Substitutions in a minibinder against a PIN domain protein

The target is a PIN domain protein.

Target sequence: MKRIKVYLDTSVIGGCFDKEFEIYSNKLFDSIRNKYLQAVISDITISELERAPDYISEVLLSLSPDSVEIVNTDSEIIELAEKYLREGIVSENYKSDALHIAIATVYRIDVLVSWNFRHIVNLQKIKLFNSVNLKEGYQVLDIRTPLEVIENGK

Starting binder sequence: HSFTEEEKAKIEERLEELDKKAQELRKKNPKAKKLTLKEPYTLDGKDYVVSVLLLAGFKFFLFLYSNYPPGEENLFLYSRSVYEPVKQ

Backbone model:
């Protein structure tokens, strides 16, 4: 049986060390370690981790290689992210957030998981991202917090 | 757009050379959790950066512009990864 793929941005990884989010971020990583979920991270995520403190990057050390998939930005993804920017969904200063959405959309990841309420897990922005996705011939991307992905009692 | 197959082959050859250097650096720094090696690279008259990043048992082969507008730092033009755990 194929595991549900969850695309992670760095906020979820950093959430393991944030008192507000640590319970749910750590439960999400427990689900990945226990092979209920498969993590997907991208070259954009890697770029963010390269600049982050080492203890954040070390969360990945606890995952087996068959529980992590790496996906890469390409010209199709960049073009989609530019369309999000042209629609004004996020400003140019937040192009990396648009790239996370575009990567998860083009690769058809089951769900994008984030704590970024300002630009990603934001009801109005989710509607706008998915409006562009449908207009451009992509499927709707499911966008959730770690809390929403982790069932109570699982 | 994307690179041609010939361009990709040149990029991969250079990245493989950089990988050898990165492996020697890892031998000298066996306790490091994150290692990055970056070098300039000119392809068809344009300046780029080739990079190998060792992180958490993964190896990332990265290809970037040498100079980016603000807000686009480390946007990769070409990248791939492979899992290569450190032999104990």

All structures and changes in binding described here are computed predictions, not measurements.

Problem: How does the starting binder fare with p.Lys34Leu/p.Phe58Ile/p.Ser79His, in strand 1, a loop and strand 4, respectively?

Solution: It comes out behind in the prediction. Neither this candidate nor the starting design can be placed reliably on the target, so contacts cannot explain the loss.

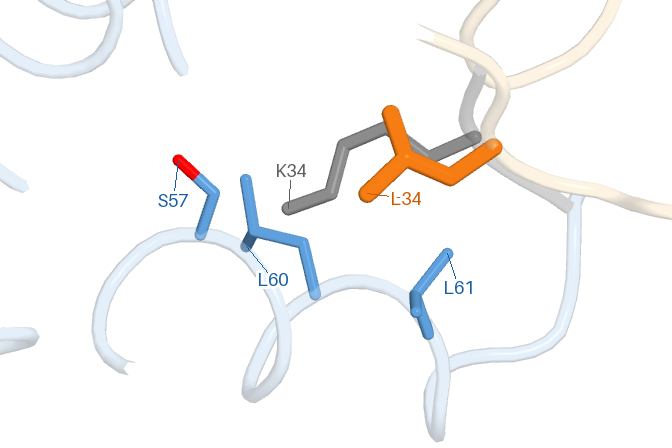
Binder p.Lys34Leu, with the old binder overlaid on the new pose: old side chain gray, new one orange, and target Ser57, Leu60 and Leu61 blue. Only one of the repeated predictions is pictured each time, with dashes for its possible hydrogen bonds; the text counts only contacts that most of the models share.

Problem: What does the loop substitution p.Lys33Arg do to the starting design?

Solution: The two come out about level, and Lys33 stays. Arginine preserves the positive charge, and the binder's placement remains uncertain.

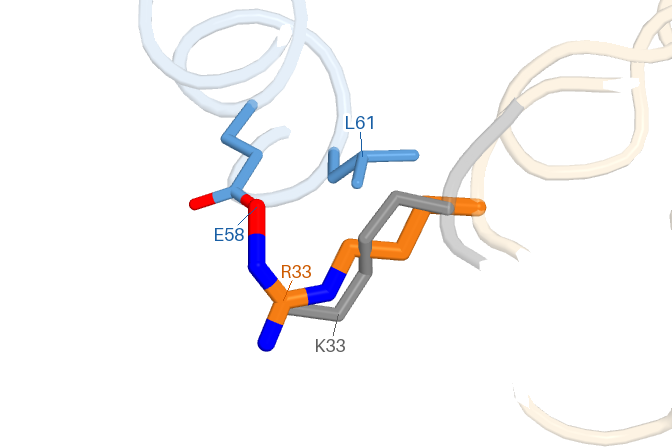
Binder p.Lys33Arg with target Glu58 and Leu61.

Problem: How does p.Leu55Gly, in strand 2, compare with the start?

Solution: The prediction puts it behind. Glycine removes a hydrophobic side chain and may loosen the strand, though there is no dependable pose to support that inference.

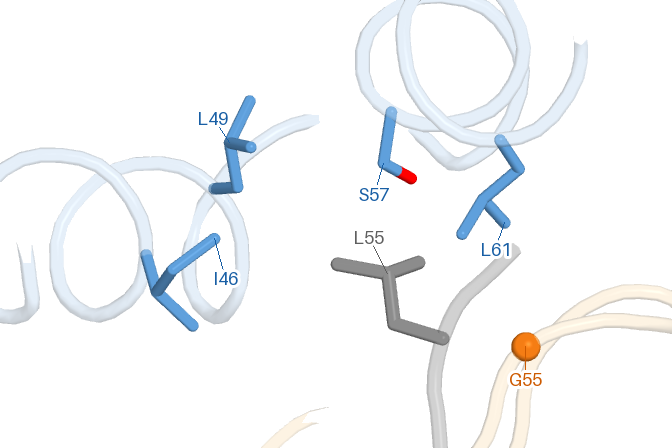
Binder p.Leu55Gly with target Ile46, Leu49, Ser57 and Leu61.

Problem: What follows from p.Ala56Gln/p.Phe60Asn/p.Asn74Leu, in strand 2, strand 3 and a loop?

Solution: This candidate comes out behind the start. Two strand positions turn polar and a loop position turns hydrophobic, but their effects cannot be separated, and the contacts are unresolved.

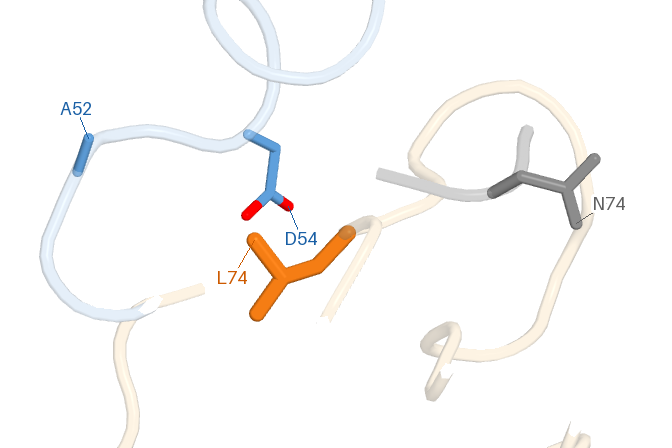
Binder p.Asn74Leu, old binder overlaid on the new pose, with target Ala52 and Asp54.

Problem: Where does the loop substitution p.Phe58Asp leave the binder?

Solution: It falls behind the start in the prediction. A small acid is harder to bury than an aromatic ring, which may matter, but neither version has a settled position on the target.

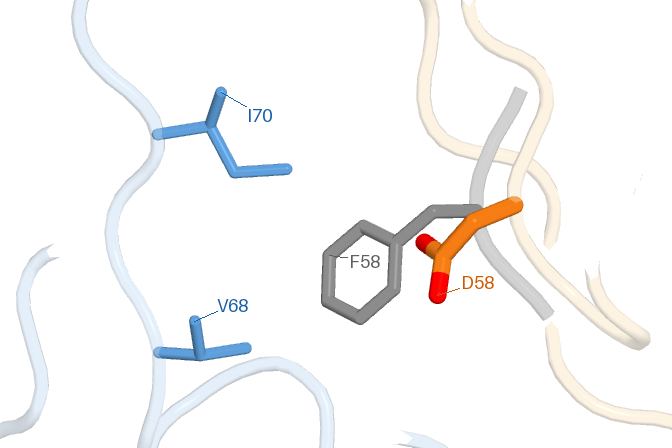
Binder p.Phe58Asp with target Val68 and Ile70.

Problem: How does p.Thr36Ser/p.Leu37Gly/p.Ala56Glu fare, with two substitutions in strand 1 and the third in strand 2?

Solution: It comes out behind the start. Serine and glycine generally favor strands less than the residues they replace, but no trustworthy contacts point to a cause.

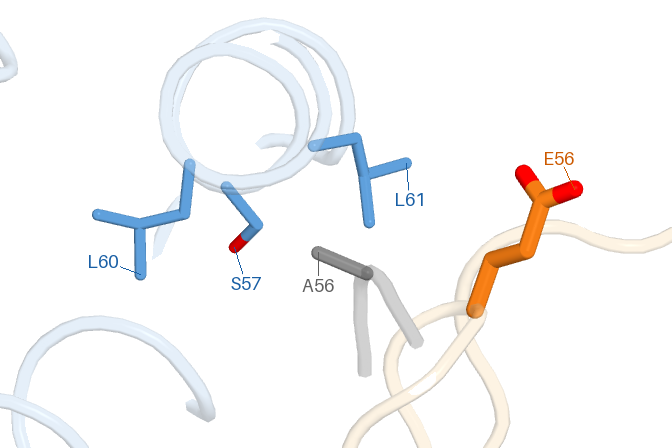
Binder p.Ala56Glu with target Ser57, Leu60 and Leu61.

Problem: What is the effect of p.Lys34Arg, in strand 1?

Solution: The candidate lands behind the starting design. The charge is unchanged, so side-chain shape may matter here, although the pose is too uncertain to show how.

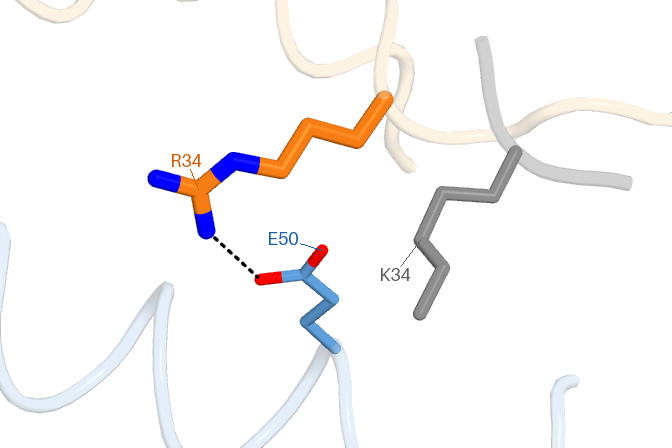
Binder p.Lys34Arg, old binder overlaid on the new pose, with target Glu50.

Problem: How does p.Thr36Arg/p.Ala56Tyr/p.Glu72Ile, in strand 1, strand 2 and a loop, compare with the start?

Solution: It comes out behind, with no reliable interface to explain why. Every candidate replacing binder Ala56 has so far lost ground, but none changes that residue alone.

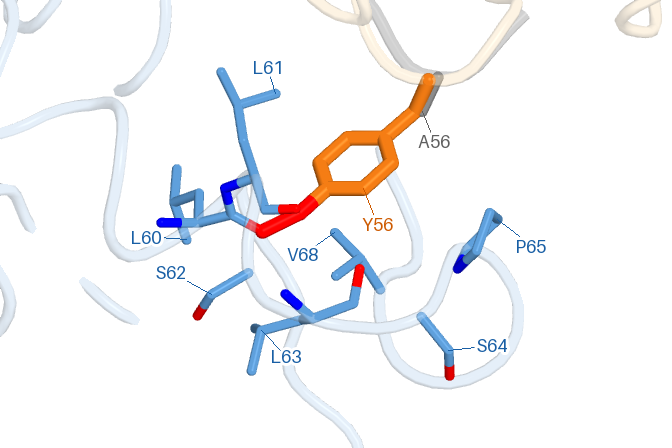
Binder p.Ala56Tyr, old binder overlaid on the new pose, with target Leu60 through Pro65 and Val68.

Problem: What happens with p.Leu55Val/p.Phe76Met/p.Ser81Phe, in strand 2, a loop and strand 4?

Solution: The prediction places it behind the start. Redistributing hydrophobic bulk this way leaves the binder without a clear docking position, and no single substitution can be blamed.

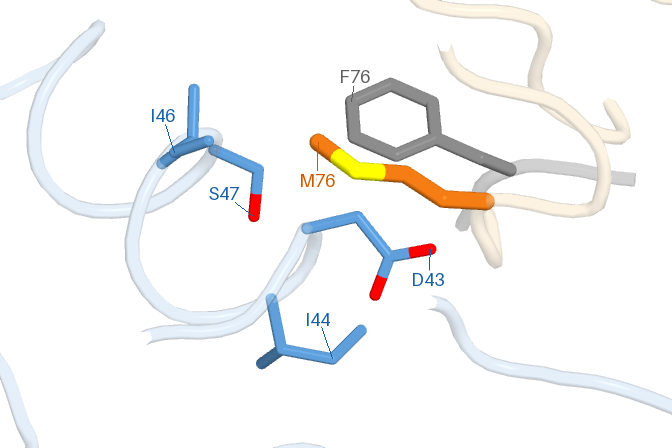
Binder p.Phe76Met with target Asp43, Ile44, Ile46 and Ser47.

Problem: How does p.Leu55Glu/p.Ala56Ser/p.Phe60Leu fare, with two substitutions in strand 2 and the third in strand 3?

Solution: It comes out behind, so the start is still the best design so far. Strand 2 becomes more polar and strand 3 loses a ring, but the contacts are too uncertain to interpret.

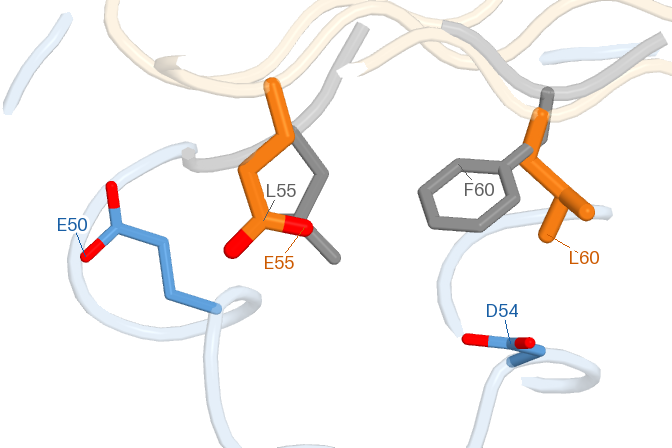
Binder p.Leu55Glu/p.Phe60Leu, old binder overlaid on the new pose, with target Glu50 and Asp54.

Problem: What does p.Tyr83Met, in strand 4, do?

Solution: It finishes roughly even with the start and is not kept. The tyrosine has no dependable placement, whereas the methionine rests against target Pro65, a nonpolar contact that brings no evident advantage.

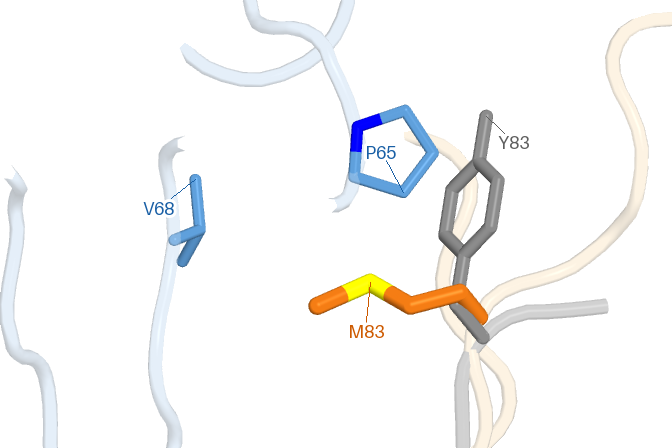
Binder p.Tyr83Met with target Pro65 and Val68.

Problem: How does p.Phe60Asn, in strand 3, compare with the start?

Solution: It comes out far ahead in the prediction and becomes the best design so far. The binder now adopts a defined pose, yet its Asn60 makes no consistent contact with the target, so direct contacts do not explain the gain. Perhaps replacing the ring with a small polar group lets the strands settle against the target. The same substitution came out behind in p.Ala56Gln/p.Phe60Asn/p.Asn74Leu, suggesting that one or both companions mask its benefit.

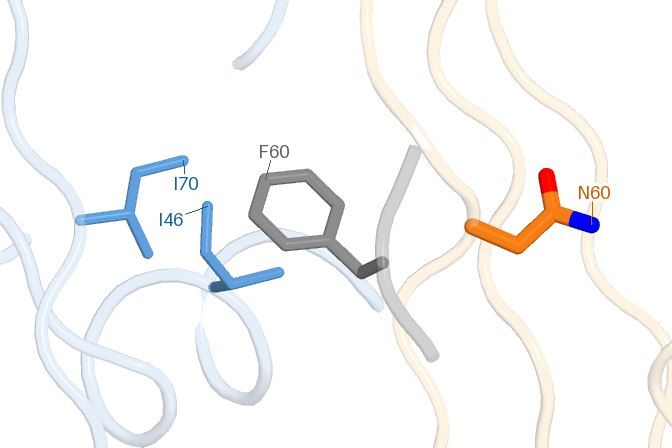
Binder p.Phe60Asn with target Ile46 and Ile70.

Problem: With Asn60 carried forward, what follows from p.Lys34Leu/p.Phe58Leu/p.Arg80Tyr, in strand 1, a loop and strand 4?

Solution: The candidate falls far behind and is dropped. Beforehand, binder Lys34 hydrogen-bonds to the backbone of target Leu49, Glu50 and Ala52, lies against Glu50 and Asp54, and forms a salt bridge with Asp54. Binder Phe58 nestles against target Leu60, Leu61 and Ile70, while binder Arg80 has no lasting target partner. Afterward, the defined pose is gone. Leucine cannot supply lysine's charge or side-chain hydrogen bonds, a plausible cause, though the other substitutions may contribute.

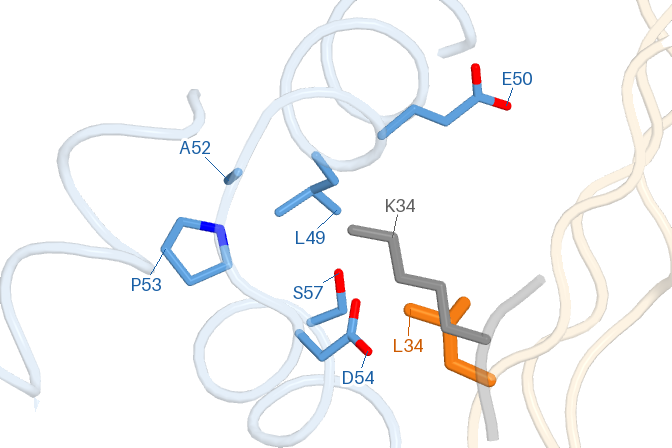
Binder p.Lys34Leu with target Leu49, Glu50, Ala52 and Asp54.

Problem: What does the loop substitution p.Phe76Pro do to the best design so far?

Solution: It comes out ahead and is carried forward. Binder Phe76 touches target Ile44 and Thr73; proline keeps Ile44 and exchanges Thr73 for Ser47. Elsewhere, binder Leu75 meets target Ile44, the backbone of binder Asn74 hydrogen-bonds to target Arg51, and binder Lys33 reaches target Leu61. Proline restricts the backbone, so it may hold the loop in a shape that suits this target helix.

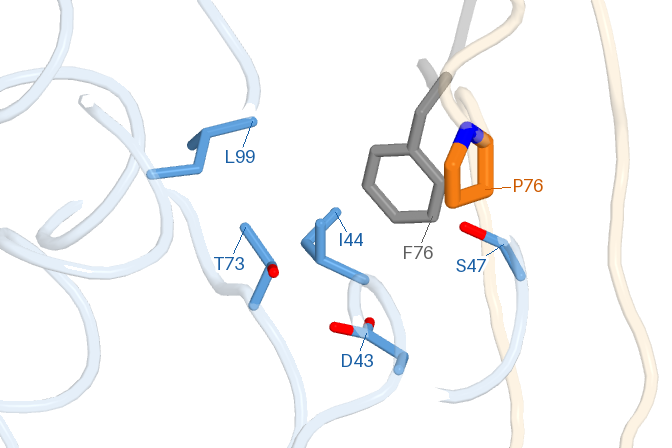
Binder p.Phe76Pro with target Asp43, Ile44, Ser47 and Thr73.

Problem: With Asn60 and Pro76 in the binder, how does p.Leu64Phe, in strand 3, fare?

Solution: The prediction puts it behind, and Leu64 stays. Neither side chain engages the target steadily, and binder Lys33 loses its contact with target Leu61. The cost therefore seems indirect.

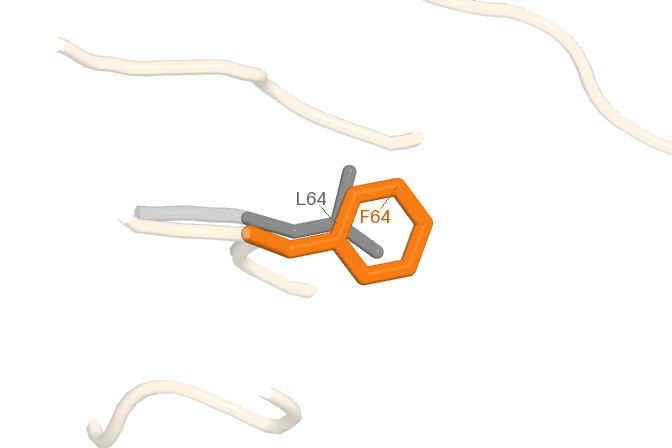
Binder p.Leu64Phe, with no target residue near enough to draw.

Problem: How does p.Phe63Tyr/p.Leu64Phe/p.Ser81Ile fare, with two substitutions in strand 3 and the third in strand 4?

Solution: It comes out far ahead of the best design so far, and all three substitutions are kept. The pose shifts. Binder Phe63 previously covers target Asp43, Ile46 and Ser47; now binder Phe64 occupies that patch, and Tyr63 has no persistent target contact. Binder Ser81 only grazes target Ile70 and Asn72, whereas Ile81 sits against target Asp43, Ile46 and Ile70, a natural setting for a branched hydrophobic side chain.

Binder Thr36 gains a hydrogen bond and Lys38 a salt bridge, both to target Glu50. Binder Lys33 moves from target Glu58 and Leu61 to Asp54, and binder Lys34 gives up its bond to the backbone of target Leu49. Since p.Leu64Phe alone comes out behind, its new role probably depends on one or both companions, and no substitution earns sole credit.

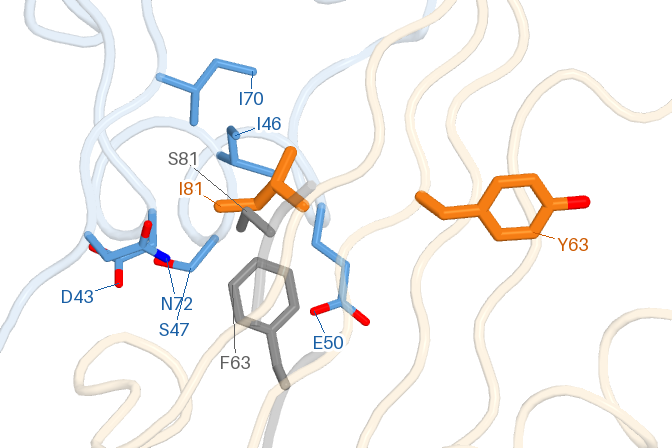
Binder p.Phe63Tyr/p.Ser81Ile with target Asp43, Ile46, Ser47, Glu50, Ile70 and Asn72.

The best design overall carries p.Phe60Asn/p.Phe63Tyr/p.Leu64Phe/p.Phe76Pro/p.Ser81Ile. It comes out far ahead of the start in the prediction, with a confidently modelled interface.

Final binder sequence: HSFTEEEKAKIEERLEELDKKAQELRKKNPKAKKLTLKEPYTLDGKDYVVSVLLLAGFKNFLYFYSNYPPGEENLPLYSRIVYEPVKQ

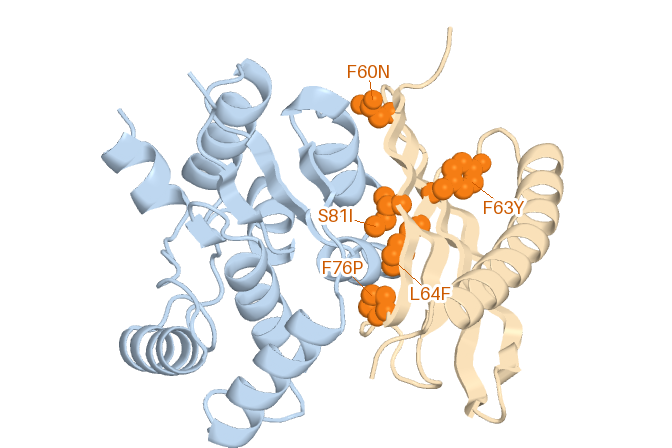
The final complex, with the target pale blue, the binder pale orange and side chains that differ from the start as orange spheres.

The predictions favor hydrophobic cover for the target's exposed nonpolar side chains. Binder Leu62, Phe64 and Ile81 gather around target Ile46, binder Pro76 meets target Ile44, and binder Leu55 lies against target Leu49 and Leu61. The aromatic binder Tyr83 spans target Leu61, Pro65, Val68 and Ile70.

They also favor positive charges and hydrogen-bond donors around that surface. Binder Lys34 and Lys38 pair with target Asp54 and Glu50, respectively, while the hydroxyl-bearing binder Thr36 bonds to target Glu50 and binder Ser79 to target Asp43 and Asn72. Binder position 60 favors asparagine over phenylalanine, and in the final pose it bonds to the backbone of target Leu61 and Leu63.

In the binder, the predictions argue against replacing Lys34, even with arginine, and against glycine at 55 or aspartate at 58, although those single substitutions are tested only on the starting design. Phenylalanine at 64 is disfavored alone, but favored together with Tyr63 and Ile81, in a pose that brings it onto the target.